# Substitutions in a nanobody against a Holdemanella relaxase domain protein

The target is a relaxase/mobilization nuclease domain protein from Holdemanella.

Target sequence: MDDLLDKHMNGLLDQRKYLYSRSYKEKDLIAKAKLFKEAKALTPDIKVLRSQIKSLDYIRKRSSKYREYNKQLEQKRNLDKQRA

Starting nanobody, numbered sequentially: QVQLVESGGGSVQAGGSLRLSCAASGQTFDINAFGWFRQAPGKEREGVAALFKVIGKTYYADSVKGRFTVSLDNAKNTVYLQMNSLKPEDTALYYCAAGDELPLEPFDLEGYDYWGQGTQVTVSA

Predicted structure:
């Protein structure tokens, strides 16, 4: 799931870079402005994907802490059984 | 939100050199362009140099070509302006600018979203 979001974001980043590069090479002012506008139009989607990836990383870190806490509780429970 | 802080301004004799720094902080991952602008008393703000990070291109005003060099330290999000062979005509308040998008033209003031407060450069004859 995260790999797909990263791939999608990187795809949009590459497309925006390509469109910007083409716009600055373009001699026809109308075509140049269109390419430039198309490049700029990708930025909101890139920002949303970056925010989504950031949120998933946060959730993943919290889940990892929760799994570690549960593991410590199981170890304590097992030690208490050995003492009994 | 991005904050820009310029440094390195000062006084120098004609023929001398100065290096300006512009440190960007905040949400810097989305910066696509940096620009250096200057404004002399009684004149309009003008473009000096630009670095389009996303496409790896630099641009210079004709008046500074061969004398000024813009560069980026990506790890520090700090852009530099190396100013060599300074002339009295280079005396101005120098501004750093940054944009979430590339401007349509390198020195389009309206294409830059974030601005520093400026650092003074004074070149005496």
């Amino acid at each position: 799931m995260d790999d797909l979001l990263d791939k999608h974001m990187n795809g949009l980043l590459d497309q925006r870079k390509y469109l910007y590069s083409r716009s600055y090479k373009e001699k026809d002012l109308i075509a140049k402005a269109k390419l430039f506008k198309e490049a700029k139009a990708l930025t909101p989607d890139i920002k949303v994907l970056r925010s989504q990836i950031k949120s998933l990383d946060y959730i993943r870190k919290r889940s990892s802490k929760y799994r570690e806490y549960n593991k410590q509780l199981e170890q304590k429970r097992n030690l208490d059984k050995q003492r009994a | 939100q991005v904050q820009l802080v310029e440094s390195g301004g000062g006084s120098v004799q004609a023929g001398g050199s100065l290096r300006l720094s512009c440190a960007a902080s905040g949400q810097t991952f989305d910066i696509n362009a940096f620009g250096w602008f200057r404004q002399a008393p009684g004149k309009e703000r003008e473009g000096v140099a630009a670095l389009f990070k996303v496409i790896g291109k630099t641009y210079y005003a004709d008046s500074v070509k061969g004398r000024f060099t813009v560069s980026l330290d990506n790890a520090k999000n700090t852009v530099y302006l190396q100013m060599n062979s300074l002339k009295p005509e280079d005396t101005a308040l120098y501004y750093c600018a940054a944009g979430d998008e590339l401007p349509l033209e390198p020195f389009d003031l309206e294409g830059y979203d974030y601005w520093g407060q400026g650092t003074q450069v004074t070149v005496s004859a």

All structures and binding outcomes here were computed rather than measured.

## Trial 1: E101D

Relative to the starting design, E101D improved predicted binding, and the variant became the parent for further substitutions. The starting design had no reliable pose, whereas Asp101 in CDR3 hydrogen-bonded to target Tyr20 and Thr43 and rested against these residues and Lys40. The shorter side chain may have placed its polar end better.

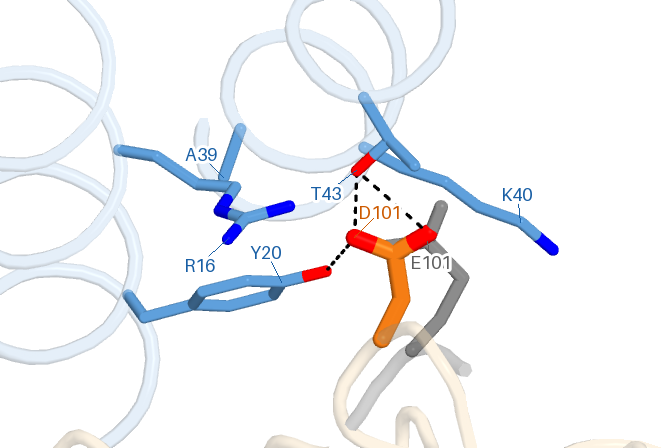
E101D near target Tyr20, Lys40 and Thr43, with the old side chain gray, the new one orange and target residues blue. Here and below, any dashes link polar atoms that lie close in one sampled model; the text follows the consensus of the predictions, so the two can differ.

## Trial 2: L102I

L102I was predicted to be binding-neutral and was not kept. Like leucine, Ile102 in CDR3 lay against target Tyr20 and Tyr24. Its backbone hydrogen bond to Tyr20 disappeared, but binder Val54 and Tyr59 gained contact with Tyr20 and Tyr24, respectively, perhaps compensating.

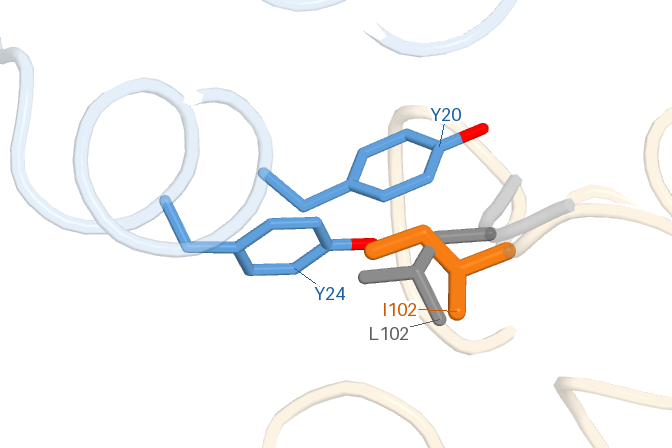
L102I beside target Tyr20 and Tyr24.

## Trial 3: L104Y

The L104Y variant showed improved predicted binding and became the parent. Leu104 in CDR3 had touched target Lys32 and Phe36, with a backbone hydrogen bond to Tyr24. Tyrosine preserved these contacts and also reached target Ala33, suggesting that its broad ring covered this helical surface better.

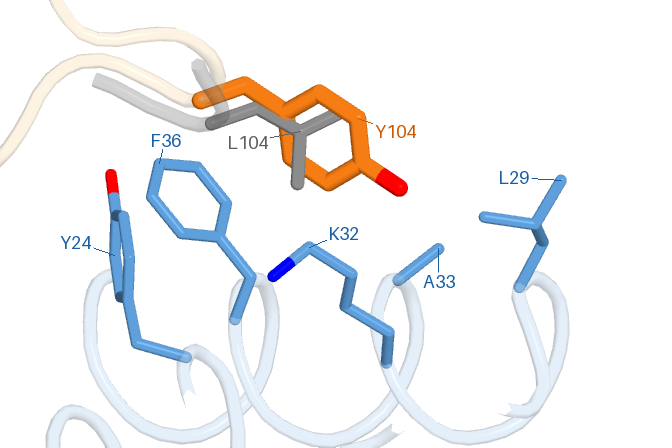
L104Y near target Tyr24, Lys32, Ala33 and Phe36.

## Trial 4: E105L

The E105L mutant was expected to bind less avidly than the parent and was discarded. Glu105 in CDR3 only grazed target Tyr24, and leucine found no lasting contact. Binder Leu102 and Tyr104 lost their backbone hydrogen bonds to target Tyr20 and Tyr24, and Tyr104 left Ala33, so the substitution may have unsettled the loop.

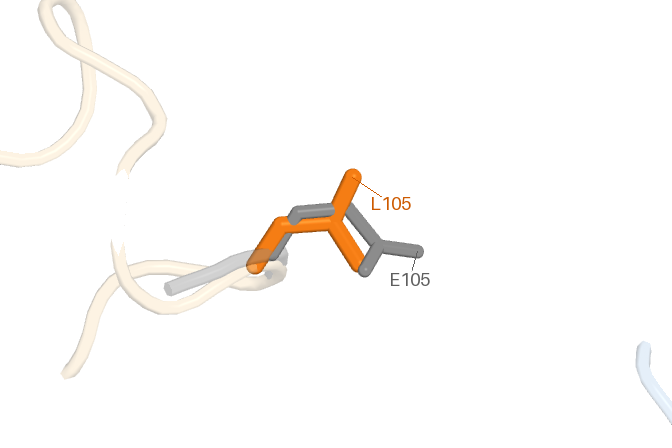
E105L, with no target residue close enough to draw.

## Trial 5: D101N

D101N did essentially nothing to predicted binding, and the parent stayed. Asparagine retained the hydrogen bonds to target Tyr20 and Thr43, though it no longer packed against Tyr20. Binder Asn32 gained a hydrogen bond to target Arg16, while Tyr104 lost its backbone bond to Tyr24. Negative charge appeared dispensable at position 101.

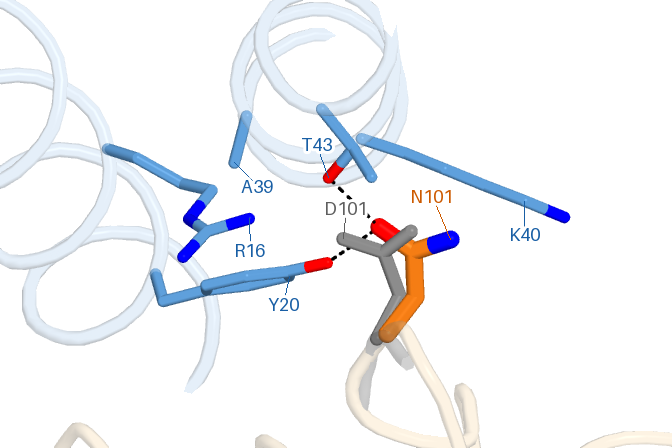
D101N near target Arg16, Tyr20, Lys40 and Thr43.

## Trial 6: Y104E

For this binder, Y104E hindered predicted binding and was dropped. Glu104 retained only the contact with target Phe36. Binder Phe52, Leu102 and Pro103 also lost interactions with target Tyr24, although binder Lys57 reached Tyr24 and Leu102 reached Phe36. Despite nearby target lysines, a carboxylate seemed a poor replacement for the ring.

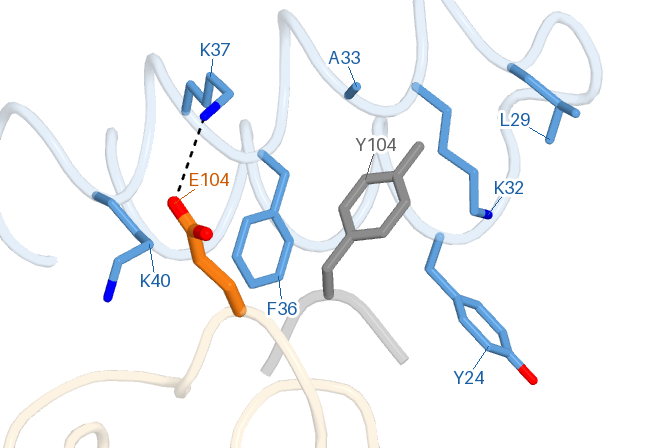
Y104E near target Lys32, Phe36, Lys37 and Lys40.

## Trial 7: F29V

The F29V variant showed stronger predicted binding and became the parent. Valine at this CDR1 position leaned on target Arg50, just as phenylalanine had, and binder Pro106 gained contact with target Tyr24. The local contacts did not explain the improvement.

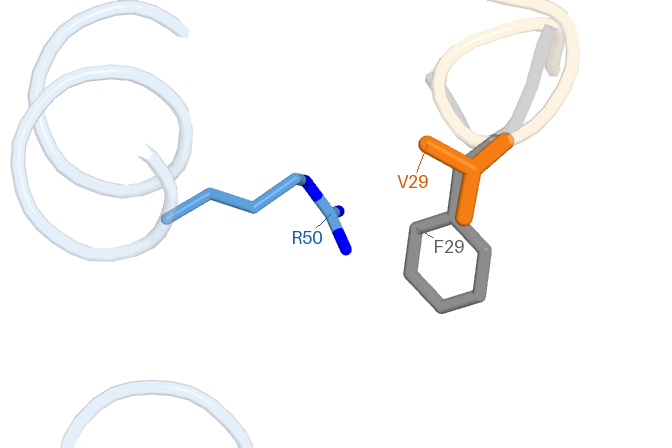
F29V beside target Arg50.

## Trial 8: E105L

On the Val29 parent, the E105L mutant was expected to bind less avidly and was set aside. Leucine again lost glutamate's faint contact with target Tyr24, and this time binder Tyr59 and Pro106 also left that ring. The cost again appeared to be indirect.

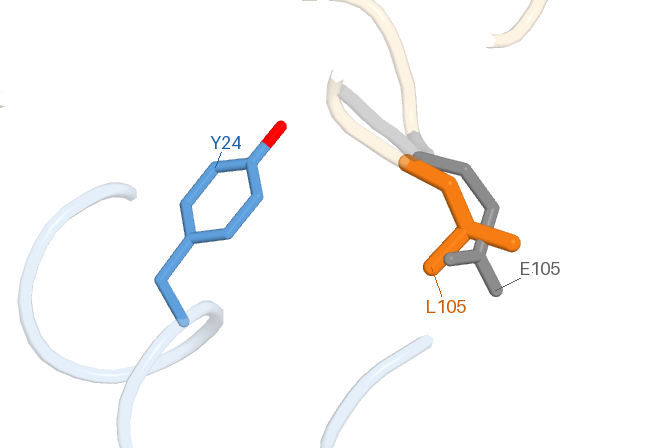
E105L near target Tyr24.

## Trial 9: D101N

D101N left the new parent's predicted binding essentially unchanged and was not adopted. Asn101 preserved the hydrogen bonds to target Tyr20 and Thr43, and binder Asn32 again bonded to target Arg16. That gain may have offset the interactions with target Tyr24 lost by binder Tyr59, Tyr104 and Pro106.

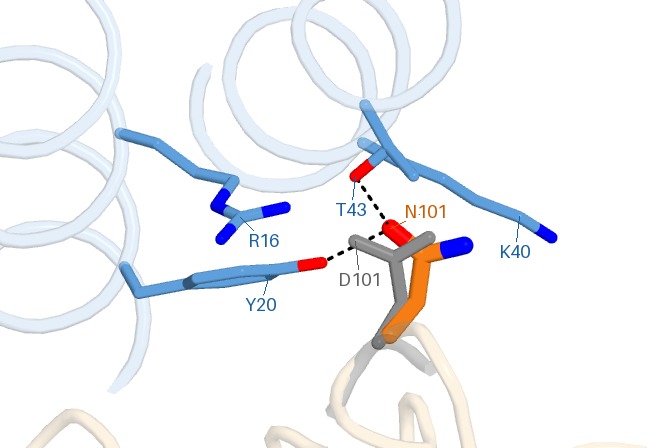
D101N among target Arg16, Tyr20, Lys40 and Thr43.

## Trial 10: D101M

D101M severely hindered predicted binding and was rejected. The variant had no dependable pose, so its contacts could not be read. Methionine is longer than aspartate and poorly suited to hydrogen bonding with target Tyr20 and Thr43. Together with the glutamate and asparagine results, this suggested a need for a short, polar side chain.

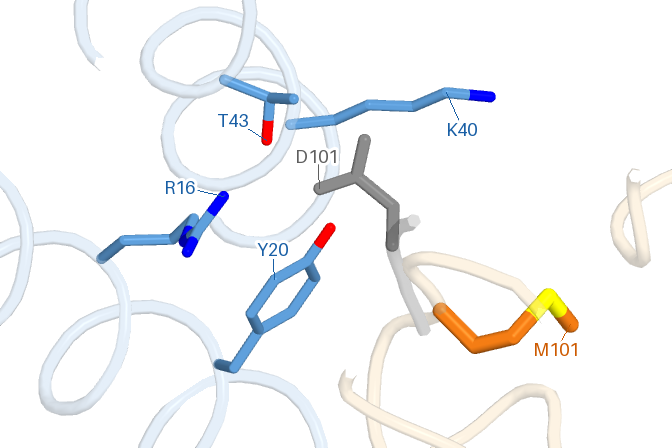
D101M overlaid on the parent's pose, near target Tyr20, Lys40 and Thr43.

## Trial 11: P103F

The P103F variant showed greatly reduced predicted binding and was discarded. Pro103 in CDR3 had made a backbone hydrogen bond to target Tyr24, but with phenylalanine no reliable pose emerged. Proline's rigidity may have shaped the loop, or the larger ring may not have fitted.

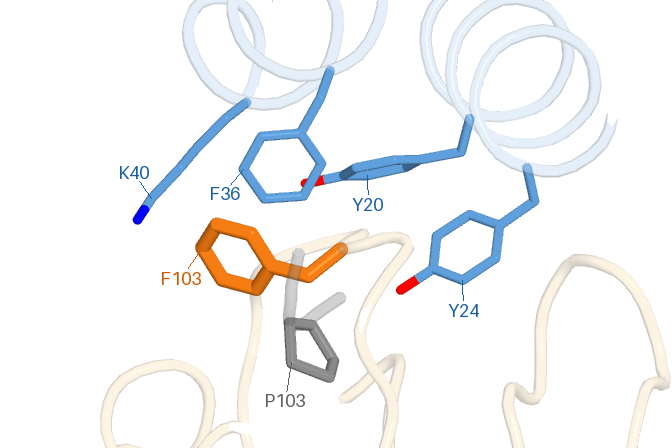
P103F overlaid on the parent's pose, near target Tyr20, Tyr24, Phe36 and Lys40.

## Trial 12: L102W

The L102W mutant was expected to bind far less avidly than the parent and was dropped. Tryptophan still touched target Tyr20 and Tyr24, but binder Ile55 lost contact with Tyr20, and Tyr59 and Tyr104 lost interactions with Tyr24. Since isoleucine was tolerated, the bulky indole probably crowded its neighbors away from the target.

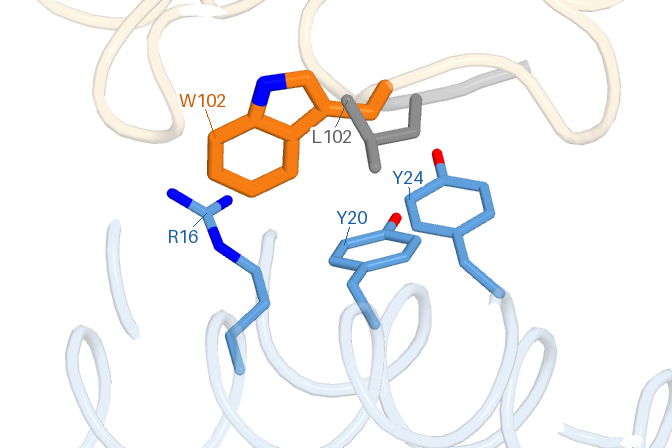
L102W near target Arg16, Tyr20 and Tyr24.

## Trial 13: Y104Q

Y104Q reduced predicted binding, so tyrosine stayed. Glutamine kept the backbone hydrogen bond to target Tyr24 and the contact with Phe36 but lost Lys32 and Ala33, while binder Tyr59 slipped off Tyr24. Because this neutral residue fell short as glutamate had, lost nonpolar surface was a likelier cause than charge alone.

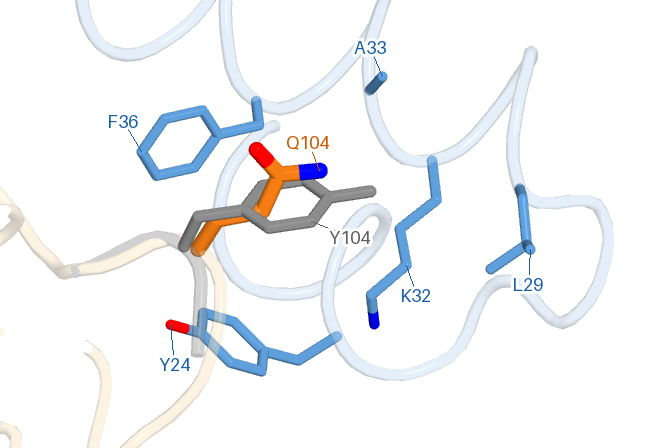
Y104Q near target Tyr24, Lys32, Ala33 and Phe36.

## Trial 14: V29H + D101N + E105L

Together, V29H + D101N + E105L hindered predicted binding, and none was carried forward. His29 kept valine's contact with target Arg50, Asn101 held the hydrogen bonds to Tyr20 and Thr43, and Leu105 made no stable contact. Binder Asn32 bonded to target Arg16, but Tyr104 lost interactions with Tyr24 and Ala33, and Pro106 left Tyr24. E105L, unfavorable alone, was a plausible cause, although the effect of V29H was unknown.

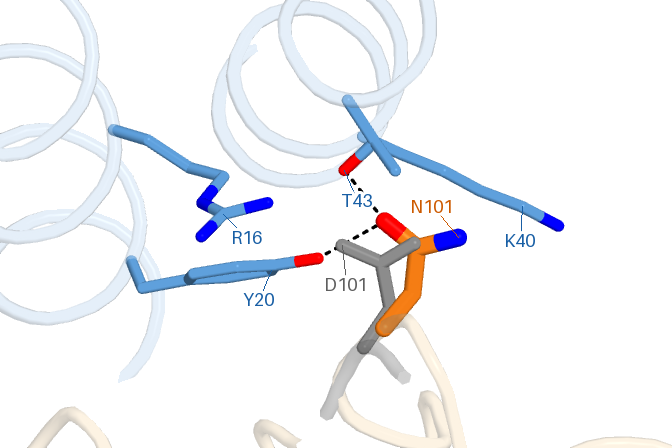
D101N from this combination, near target Arg16, Tyr20, Lys40 and Thr43.

## Trial 15: Y104T

The Y104T variant showed sharply reduced predicted binding and was rejected. Threonine merely brushed target Phe36 and lost tyrosine's other contacts. Binder Ile55, Tyr59 and Asp100 also stopped packing against target Ser21, Tyr24 and Lys47, respectively. The side chain was probably too small to cover the patch, loosening the wider interface.

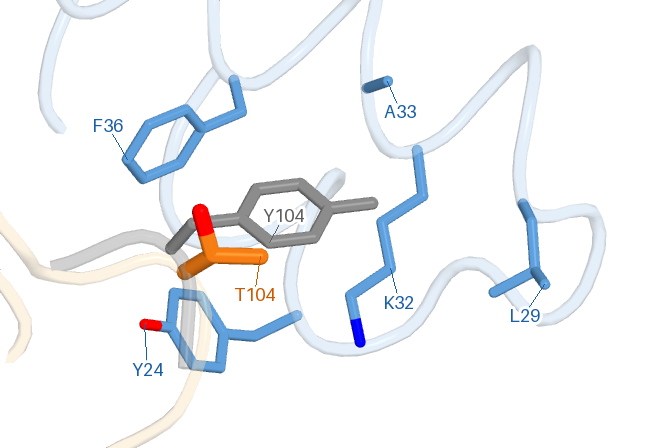
Y104T near target Tyr24, Lys32, Ala33 and Phe36.

## Trial 16: D100T

The D100T mutant was expected to bind less avidly than the parent and was not kept. Asp100 in CDR3 had rested against target Lys47 and formed a salt bridge with it. Neutral threonine only skimmed Thr43 and Lys47, suggesting that charge mattered here, unlike at position 101.

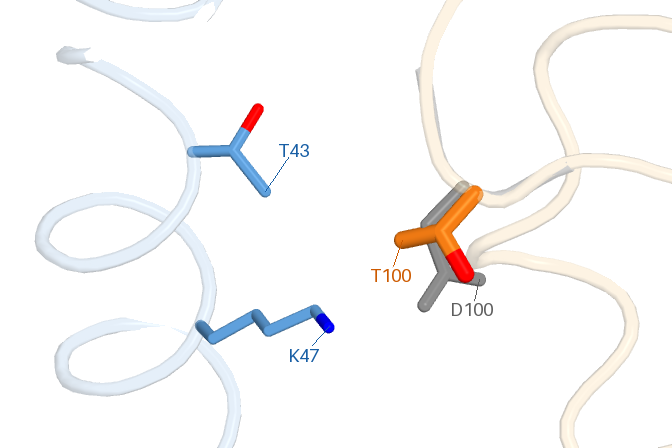
D100T beside target Thr43 and Lys47.

## Trial 17: V29H + F52L + D101N

V29H + F52L + D101N improved predicted binding, and all three were kept. His29 still touched target Arg50, Leu52 in CDR2 took over phenylalanine's contact with Tyr24, and Asn101 maintained the hydrogen bonds to Tyr20 and Thr43. As with D101N alone, binder Asn32 bonded to target Arg16 and Tyr104 lost its backbone bond to Tyr24. These contacts did not explain the gain, and since neither V29H nor F52L was tried alone, no single substitution could be credited.

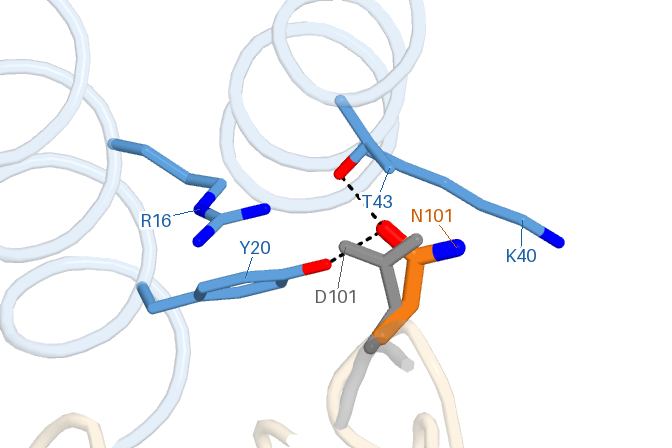
D101N from this combination, among target Arg16, Tyr20, Lys40 and Thr43.

## What the predictions favor against this target

The best design came from trial 17 and differed from the start by F29H + F52L + E101N + L104Y. Its predicted binding was far better than the starting design's, with moderate confidence in the modelled interface.

Final sequence: QVQLVESGGGSVQAGGSLRLSCAASGQTHDINAFGWFRQAPGKEREGVAALLKVIGKTYYADSVKGRFTVSLDNAKNTVYLQMNSLKPEDTALYYCAAGDNLPYEPFDLEGYDYWGQGTQVTVSA

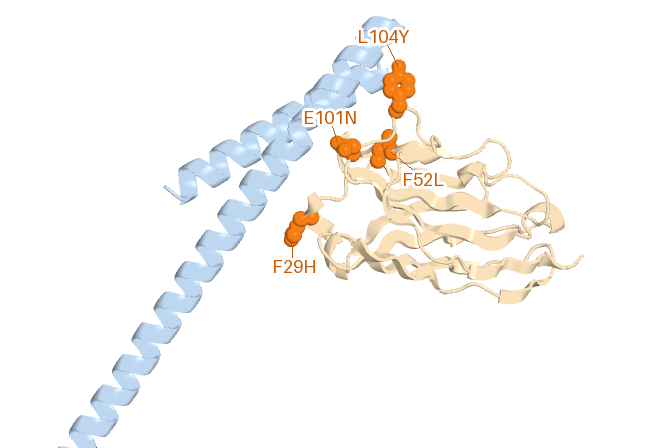
The final complex, with the target pale blue, the binder pale orange and side chains that differ from the start as orange spheres.

The modelled interface lay on the target's helices and centered on Tyr20 and Tyr24. Binder Leu52, Ile55, Tyr59, Leu102 and Pro106 gathered around Tyr24, and the backbone at positions 102 and 103 hydrogen-bonded to Tyr20 and Tyr24, respectively. At the edges, binder Val54 touched target Lys17, Asn32 bonded to Arg16, and Asp30 formed a salt bridge with Arg50, which also contacted valine or histidine at binder position 29.

In CDR3, the predictions favored an acidic residue at 100 for target Lys47 and a short hydrogen-bonding residue, aspartate or asparagine, at 101 for Tyr20 and Thr43. They also favored leucine or isoleucine at 102, proline at 103, and tyrosine at 104 to cover target Lys32, Ala33 and Phe36. They argued against long side chains at 101, bulky rings at 102 or 103, smaller polar residues at 104, and leucine in place of Glu105, even though that glutamate made little contact with the target.